Substitutions in a minibinder directed at a cyclophilin-like domain

The target was a cyclophilin-like domain-containing protein from Bacteroidota.

Target sequence: MEQNIIRLTVNGDKTFTATLADNRSARTLKEQLAKGDITVRMEDYGGMEKVGPLDTALPRCDERIETAPGDLILYQGRYFVIYYAANVWSLTRLGKIDNVDGSGLKSALGEGIVTVTLSLAH

Starting binder sequence: MTEEEAQELANRIKRILQEAANSAEALRRAAELAAEFFRALGEPELAEEVLRIGREGIEESTLYNNGRQVFLLVMEAAERRR

Computed backbone of the complex, before any changes:
């Protein structure tokens, strides 16, 4: 359980925990986080997601998915996405934020550009 | 095109896509502005790609995701210039 939990810190302030998916992409992300925190500058797109580029690409495990609020997604091997809503596309799951709903998550992340820092939970 | 004009155009394109996701009209307009943006940056291949997305990517089931592609291309090009 603890081995697969990461922390997301928004603008150095609000913090969430998320549970990583069981796939090669999520395992590679965990390995990178063991070497240091990852910071992503994220922007709103479509009223349904925050999205930003990763400095280091991750391997793709794309499959047809329907997203849900709190899903952490890898798009095209290089974009980190936090979803607030459902979207169906060929995407890679990275994990899911614990104990959130769509409107609460969107409100907590706020409007506009945010900086999200990913770290190991411990 | 000046640095300031390029950043203002990029922001305008991103705002169109952020505010009117799932609109074929918005995608077409954003694609035309993105093509102008990329031509001014000396990126004619990217200009042609965003125009193709704006012509061919407007079916309802793909529109949201094709709009994201235009949004991301503009976002990265603008960030590279900062």
């Amino acid at each position: 359980m603890e081995q697969n939990i990461i922390r997301l810190t928004v603008n150095g302030d609000k913090t969430f925990t998320a549970t990583l998916a069981d796939n090669r992409s999520a395992r590679t992300l965990k390995e990178q986080l063991a070497k240091g925190d990852i910071t992503v500058r994220m922007e709103d797109y479509g009223g349904m997601e925050k999205v930003g580029p990763l400095d280091t690409a991750l391997p793709r495990c794309d499959e047809r998915i329907e997203t849900a609020p709190g899903d952490l997604i890898l798009y095209q091997g290089r974009y980190f996405v936090i979803y607030y809503a459902a979207n169906v596309w060929s995407l890679t799951r990275l994990g899911k934020i614990d104990n959130v709903d769509g409107s609460g998550l969107k409100s907590a992340l706020g409007e506009g550009i945010v900086t999200v820092t990913l770290s190991l939970a411990h | 095109m000046t640095e300031e004009e390029a950043q203002e155009l990029a922001n305008r394109i991103k705002r169109i896509l952020q505010e009117a996701a799932n609109s074929a009209e918005a995608l077409r307009r954003a694609a035309e502005l993105a093509a102008e943006f990329f031509r001014a940056l000396g990126e004619p291949e990217l200009a042609e790609e965003v125009l193709r997305i704006g012509r061919e990517g407007i079916e309802e089931s793909t529109l949201y995701n094709n709009g994201r592609q235009v949004f991301l291309l503009v976002m990265e090009a603008a960030e590279r210039r900062r």

All structures and binding effects were computed, not measured.

Leu72→Arg with Met75→Phe: predicted binding deteriorated sharply relative to the starting binder, the initial template. In its fourth helix, Leu72 had rested against target Val51, Tyr75 and Tyr79, and Met75 against target Glu43 and Pro53. The mutant could not be placed reliably, perhaps because arginine brought a charge into a largely hydrophobic patch.

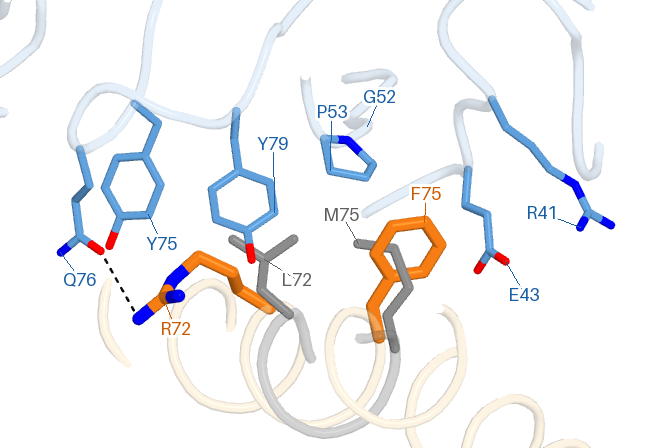
Leu72→Arg and Met75→Phe near target Glu43, Pro53, Tyr75 and Tyr79, with old side chains gray, new ones orange and target residues blue. These views use one predicted model apiece and draw its polar contacts as dashes; the text follows the consensus of the predictions, so the two can differ.

Tyr64→Ile with Arg68→Tyr likely disfavored complex formation. On the same helix, Tyr64 had hydrogen-bonded to target Glu49 and the Tyr45 backbone while covering Gly46, Met48 and Asn87; isoleucine only grazed Tyr45. Binder Tyr68 preserved the arginine's packing on target Tyr45, Glu49 and Tyr75, but replaced its Glu49 salt bridge with a hydrogen bond and lost its bond to Tyr83.

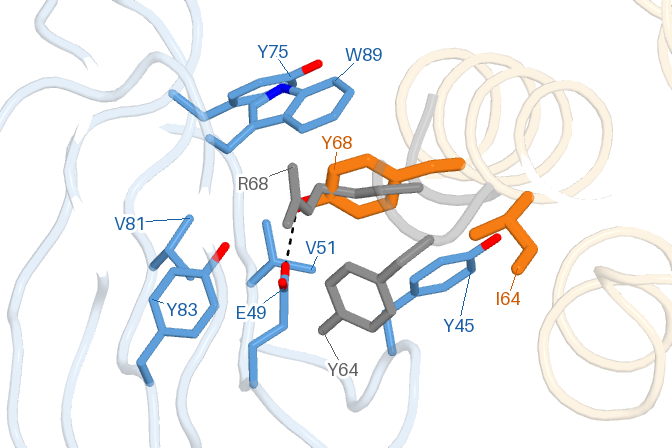
Tyr64→Ile and Arg68→Tyr near target Tyr45, Glu49 and Tyr83.

The binder next received Tyr64→Asn and Leu72→Gln, and the outcome was a steep decline in predicted binding. No dependable complex emerged. The polar amides were presumably poor replacements for the ring against target Met48 and the leucine against target Val51.

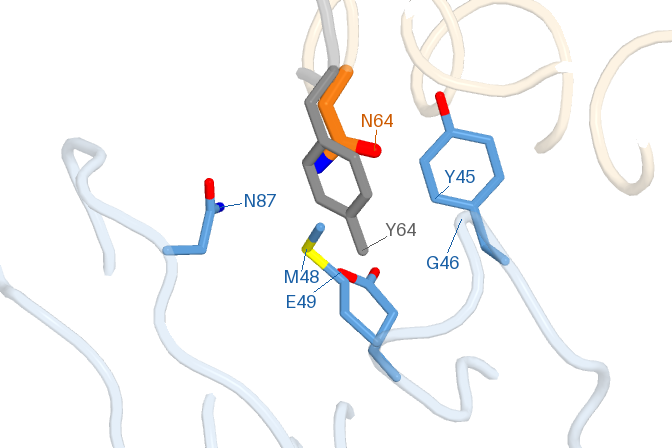
Tyr64→Asn near target Tyr45, Met48 and Glu49.

There was reason to expect that Gly67→Tyr with Leu72→Ala made binding much weaker. The mutant's position was uncertain. A ring may have crowded target Tyr45, which the glycine had just brushed, while alanine was probably too short to fill the leucine's place.

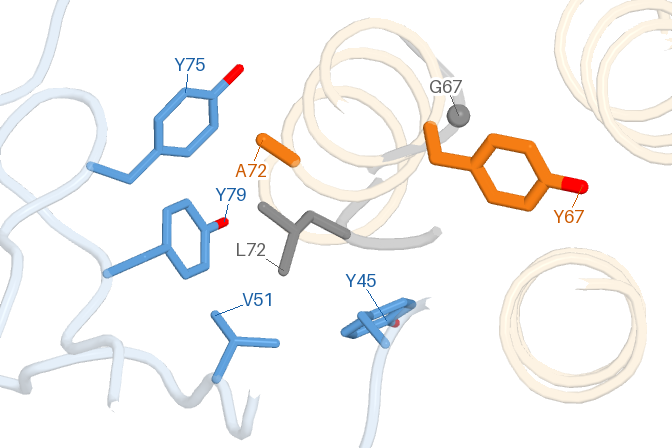
Gly67→Tyr and Leu72→Ala near target Tyr45, Val51 and Tyr79.

If the binder carried Gln69→Trp and Glu76→Trp, its complex was predicted to form less readily. Trp69 lay against target Tyr75, Gln76 and Tyr79 but lacked the glutamine's hydrogen bonds to Tyr75 and Gln76. Binder Trp76 hardly reached target Arg78 and Tyr79, which the glutamate had held by a salt bridge and a hydrogen bond, respectively. Added bulk apparently did not repay these polar losses.

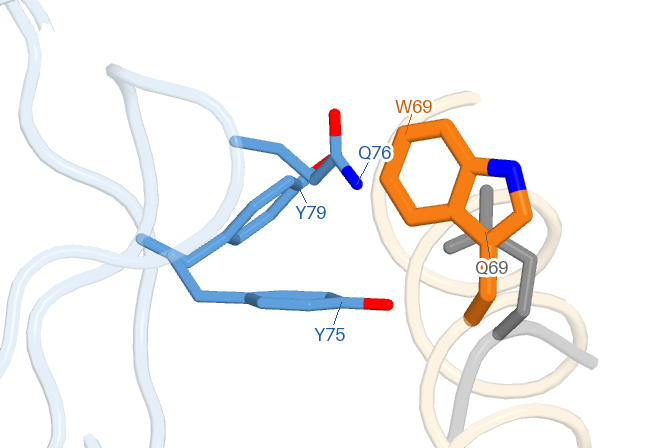
Gln69→Trp near target Tyr75, Gln76 and Tyr79.

Gly67→Ile with Arg68→Asn: modelled binding fell far below that of the template. Without a trustworthy structure, plausible causes were the loss of the charge paired with target Glu49 and a branched side chain crowding target Tyr45.

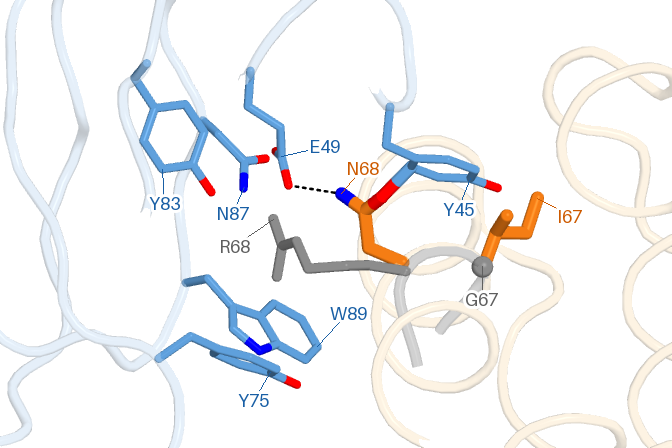
Gly67→Ile and Arg68→Asn near target Tyr45, Glu49 and Tyr83.

Ala24→Pro with Gln69→Asp likely favored complex formation, and this mutant became the template. The shorter Asp69 retained the hydrogen bonds to target Tyr75 and Gln76 and added packing against Tyr75, suggesting a closer fit. Binder Arg82 also ceased to lie near the like-charged target Arg41. Position 24, in the binder's second helix, had no lasting target contact before or after, although proline may have contributed through the fold.

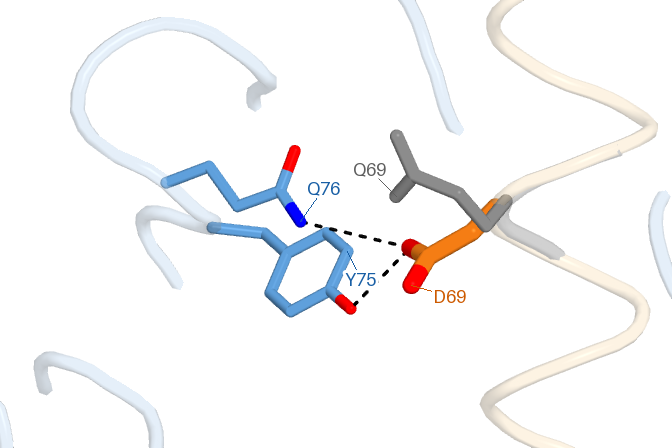
Gln69→Asp near target Tyr75 and Gln76.

Phe71→Val and Leu72→Tyr were then introduced, and the result was a large drop in computed binding. Valine still met target Tyr45 but lost the phenylalanine's packing on Glu43. Binder Tyr72 kept the leucine's partners, reached target Tyr45 and hydrogen-bonded to Glu43. However, binder Gln18 and Tyr64 lost hydrogen bonds, so the redistributed bulk may have unsettled the wider interface.

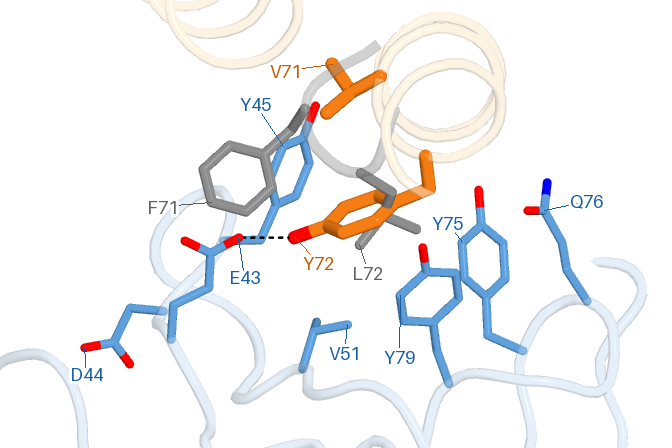
Phe71→Val and Leu72→Tyr near target Glu43, Tyr45 and Val51.

Gln18→Asn with Asn22→Tyr was expected to make binding stronger, and both were carried forward. In the binder's first helix, Asn18 kept the hydrogen bond to the target's Asp44 backbone, added another to the Gly46 backbone and shifted its packing from Asp44 to Tyr45. The shorter amide seemed well matched to this stretch of main chain. Tyr22, in the adjoining binder loop, lightly touched target Met48, whereas asparagine had lacked a stable partner.

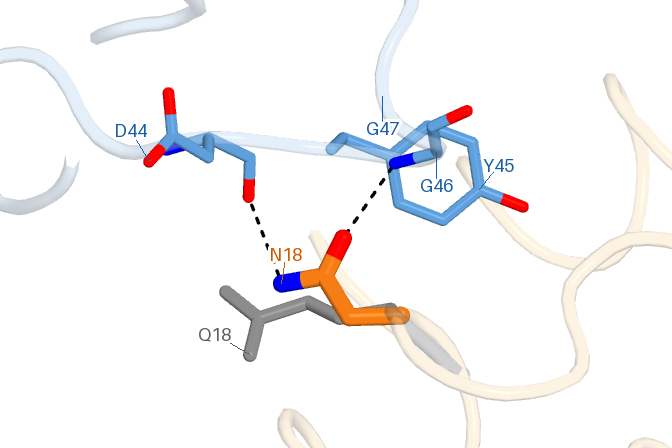
Gln18→Asn near target Asp44, Tyr45 and Gly46.

With Tyr64→Asn and Arg68→Asn, the complex was predicted to form far less readily. Both binder backbones still bonded to target Tyr45, but Asn64 packed only against target Met48, and Asn68 offered target Glu49 a hydrogen bond instead of a salt bridge. Backbone bonding seemed insufficient without the larger side chains.

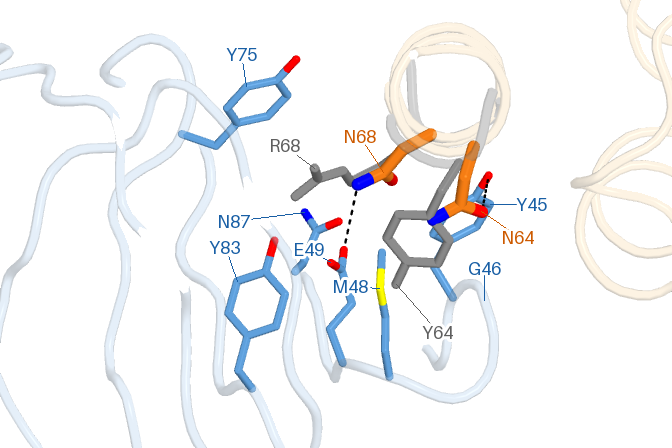
Tyr64→Asn and Arg68→Asn near target Tyr45, Met48 and Glu49.

Tyr22→Glu with Arg68→Pro: predicted binding worsened greatly against the template. No reliable arrangement was found. Proline could not supply the salt bridge to target Glu49 and, lacking an amide hydrogen, may have distorted the fourth helix. The effect of a glutamate near target Met48 remained unclear.

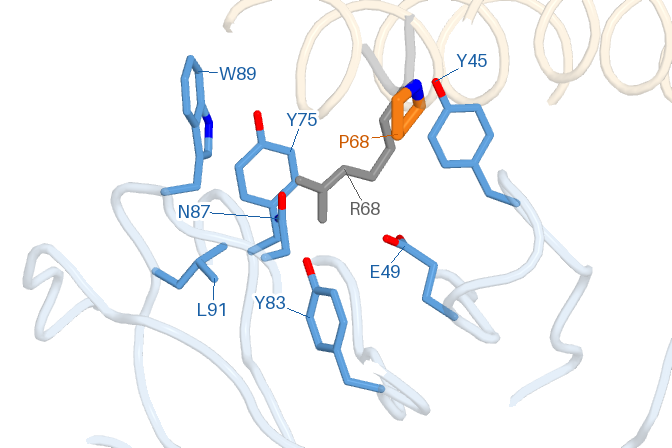
Arg68→Pro, overlaid on the template's pose, near target Tyr45, Glu49 and Tyr83.

Asp69→Arg with Glu79→Gln likely disfavored complex formation strongly. Arg69 bonded to target Gln76 but no longer engaged Tyr75. Near the end of the binder's fourth helix, Gln79 touched target Arg41 and hydrogen-bonded to Glu43, but a neutral amide could not maintain the glutamate's salt bridge with Arg41. Either loss could have mattered.

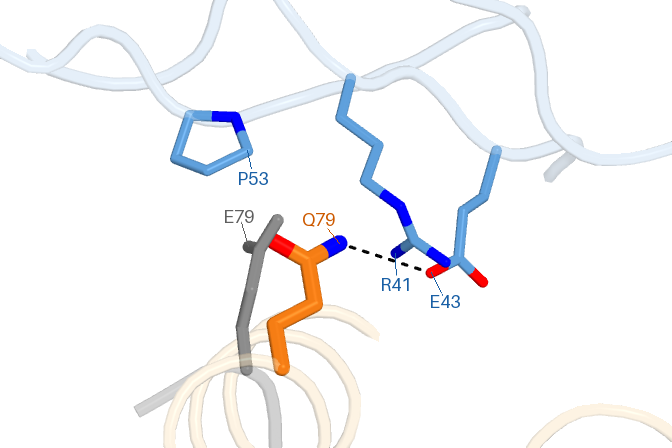
Glu79→Gln near target Arg41, Glu43 and Pro53.

The substitutions Ser61→Gly and Arg82→Ser were made, and the outcome was an improvement in predicted binding, so the mutant became the template. Both lay in binder loops. Gly61 gave up a faint contact with target Trp89, and position 82 had no persistent partner in either form. Binder Tyr22 settled against target Met48, but the contacts offered little other explanation.

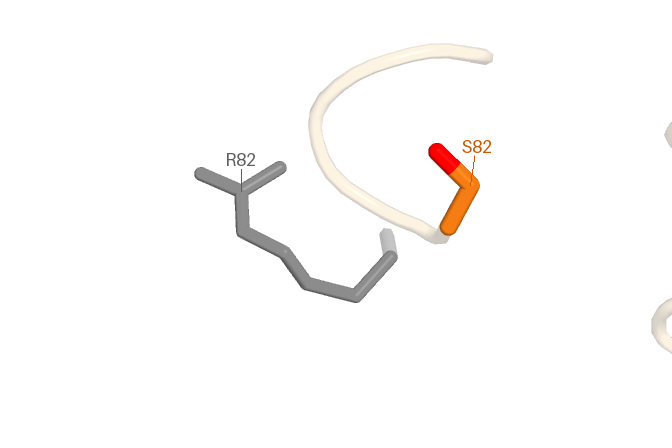
Arg82→Ser, with no target residue close enough to be drawn.

There were grounds to expect that Leu17→Phe with Glu76→Pro weakened binding. Phe17, in the first helix, met target Tyr45 more fully than leucine had, but Pro76 abandoned target Arg78 and Tyr79. Binder Phe71 and Glu79 also lost packing, consistent with proline disturbing their helix.

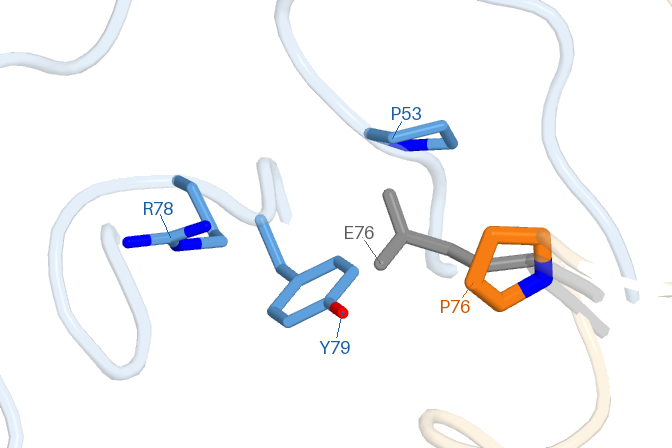
Glu76→Pro near target Pro53, Arg78 and Tyr79.

If the binder underwent Asn65→Asp and Asp69→Tyr, its complex was expected to form much less readily. Early in the fourth helix, Asp65 retained target Asn87 and Trp89 but lost the hydrogen bond to the Val88 backbone, possibly because a carboxylate cannot act as a donor. Binder Tyr69 merely leaned on target Gln76, without the aspartate's hydrogen bonds.

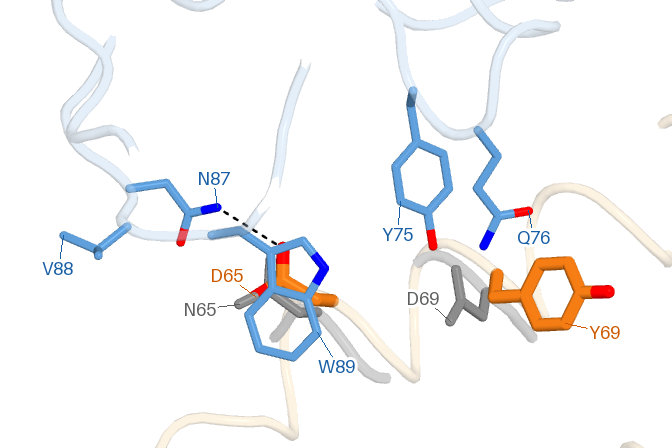
Asn65→Asp and Asp69→Tyr near target Gln76, Asn87, Val88 and Trp89.

Asn18→Asp with Tyr22→Phe: computed binding deteriorated relative to the template. Asp18 lost the bonds to the backbone of target Asp44 and Gly46, suggesting that the amide's donor group mattered or that negative charge was unwelcome beside Asp44. The ring at binder position 22 moved from target Met48 to Tyr45 and Gly46.

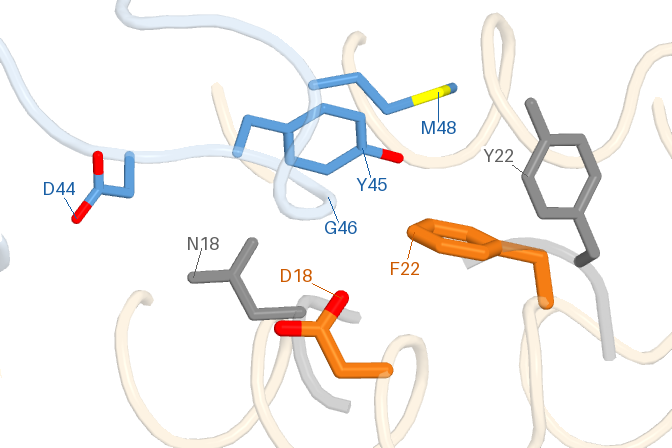
Asn18→Asp and Tyr22→Phe near target Asp44, Gly46 and Met48.

Asn65→Thr with Met75→Tyr likely hindered complex formation severely. Binder Tyr75 kept the methionine's partners, reached target Ile113 and bonded to the target's Arg41 backbone. Binder Thr65, however, retained only its packing on target Trp89, and the lost bonds to Asn87 and Val88 may have outweighed those additions.

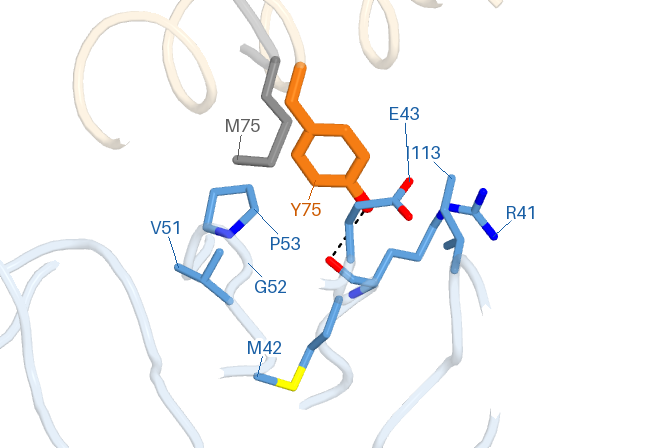
Binder Met75→Tyr near target Arg41, Glu43, Pro53 and Ile113.

The binder was given Asn65→Gly and Asp69→Ser, and predicted binding declined steeply. Gly65 bonded through its backbone to target Tyr75 but relinquished Asn87, Val88 and Trp89. Binder Ser69 kept only the hydrogen bond to target Tyr75. Both residues were probably too small to span their predecessors' partners.

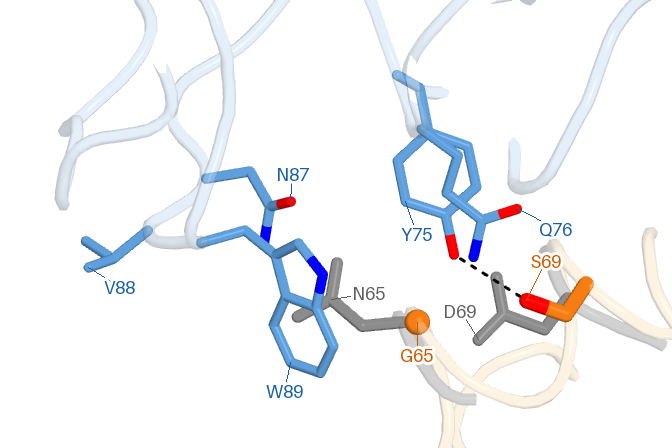
Asn65→Gly and Asp69→Ser near target Tyr75, Gln76, Asn87 and Trp89.

The best design overall combined Gln18→Asn, Asn22→Tyr, Ala24→Pro, Ser61→Gly, Gln69→Asp and Arg82→Ser. It was predicted to bind far better than the starting binder, and its interface was modelled with confidence.

Final binder sequence: MTEEEAQELANRIKRILNEAAYSPEALRRAAELAAEFFRALGEPELAEEVLRIGREGIEEGTLYNNGRDVFLLVMEAAERRS

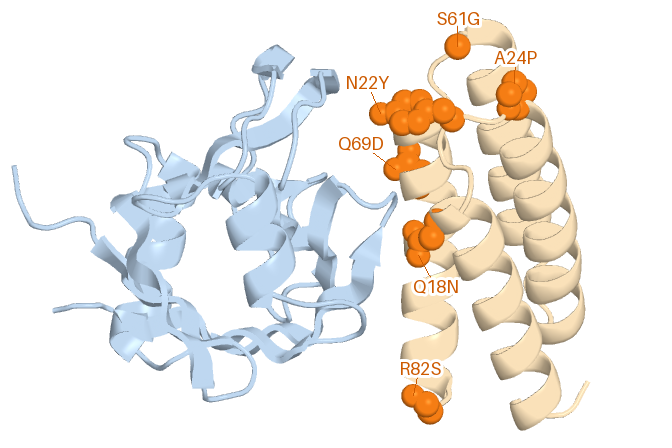
The final complex, with the target pale blue, the binder pale orange and the side chains that differ from the start as orange spheres.

Because substitutions came in pairs, preferences at single positions remained inferences. The predictions favored an interface carried by the binder's fourth helix: a hydrogen-bonding aromatic at 64 and arginine at 68 around target Tyr45 and Glu49, and nonpolar Phe71, Leu72 and Met75 across target Glu43, Val51, Pro53 and the nearby tyrosines. Around this core they favored asparagine at binder positions 18 and 65 to engage the target backbone, aspartate at 69 for target Tyr75 and Gln76, tyrosine at 22 beside target Met48, and glutamates at 76 and 79 opposite target Arg78 and Arg41. They disfavored mutants that replaced binder Tyr64, Arg68 or Leu72, enlarged Gly67, put proline in the fourth helix, or traded established hydrogen bonds and salt bridges for bulk.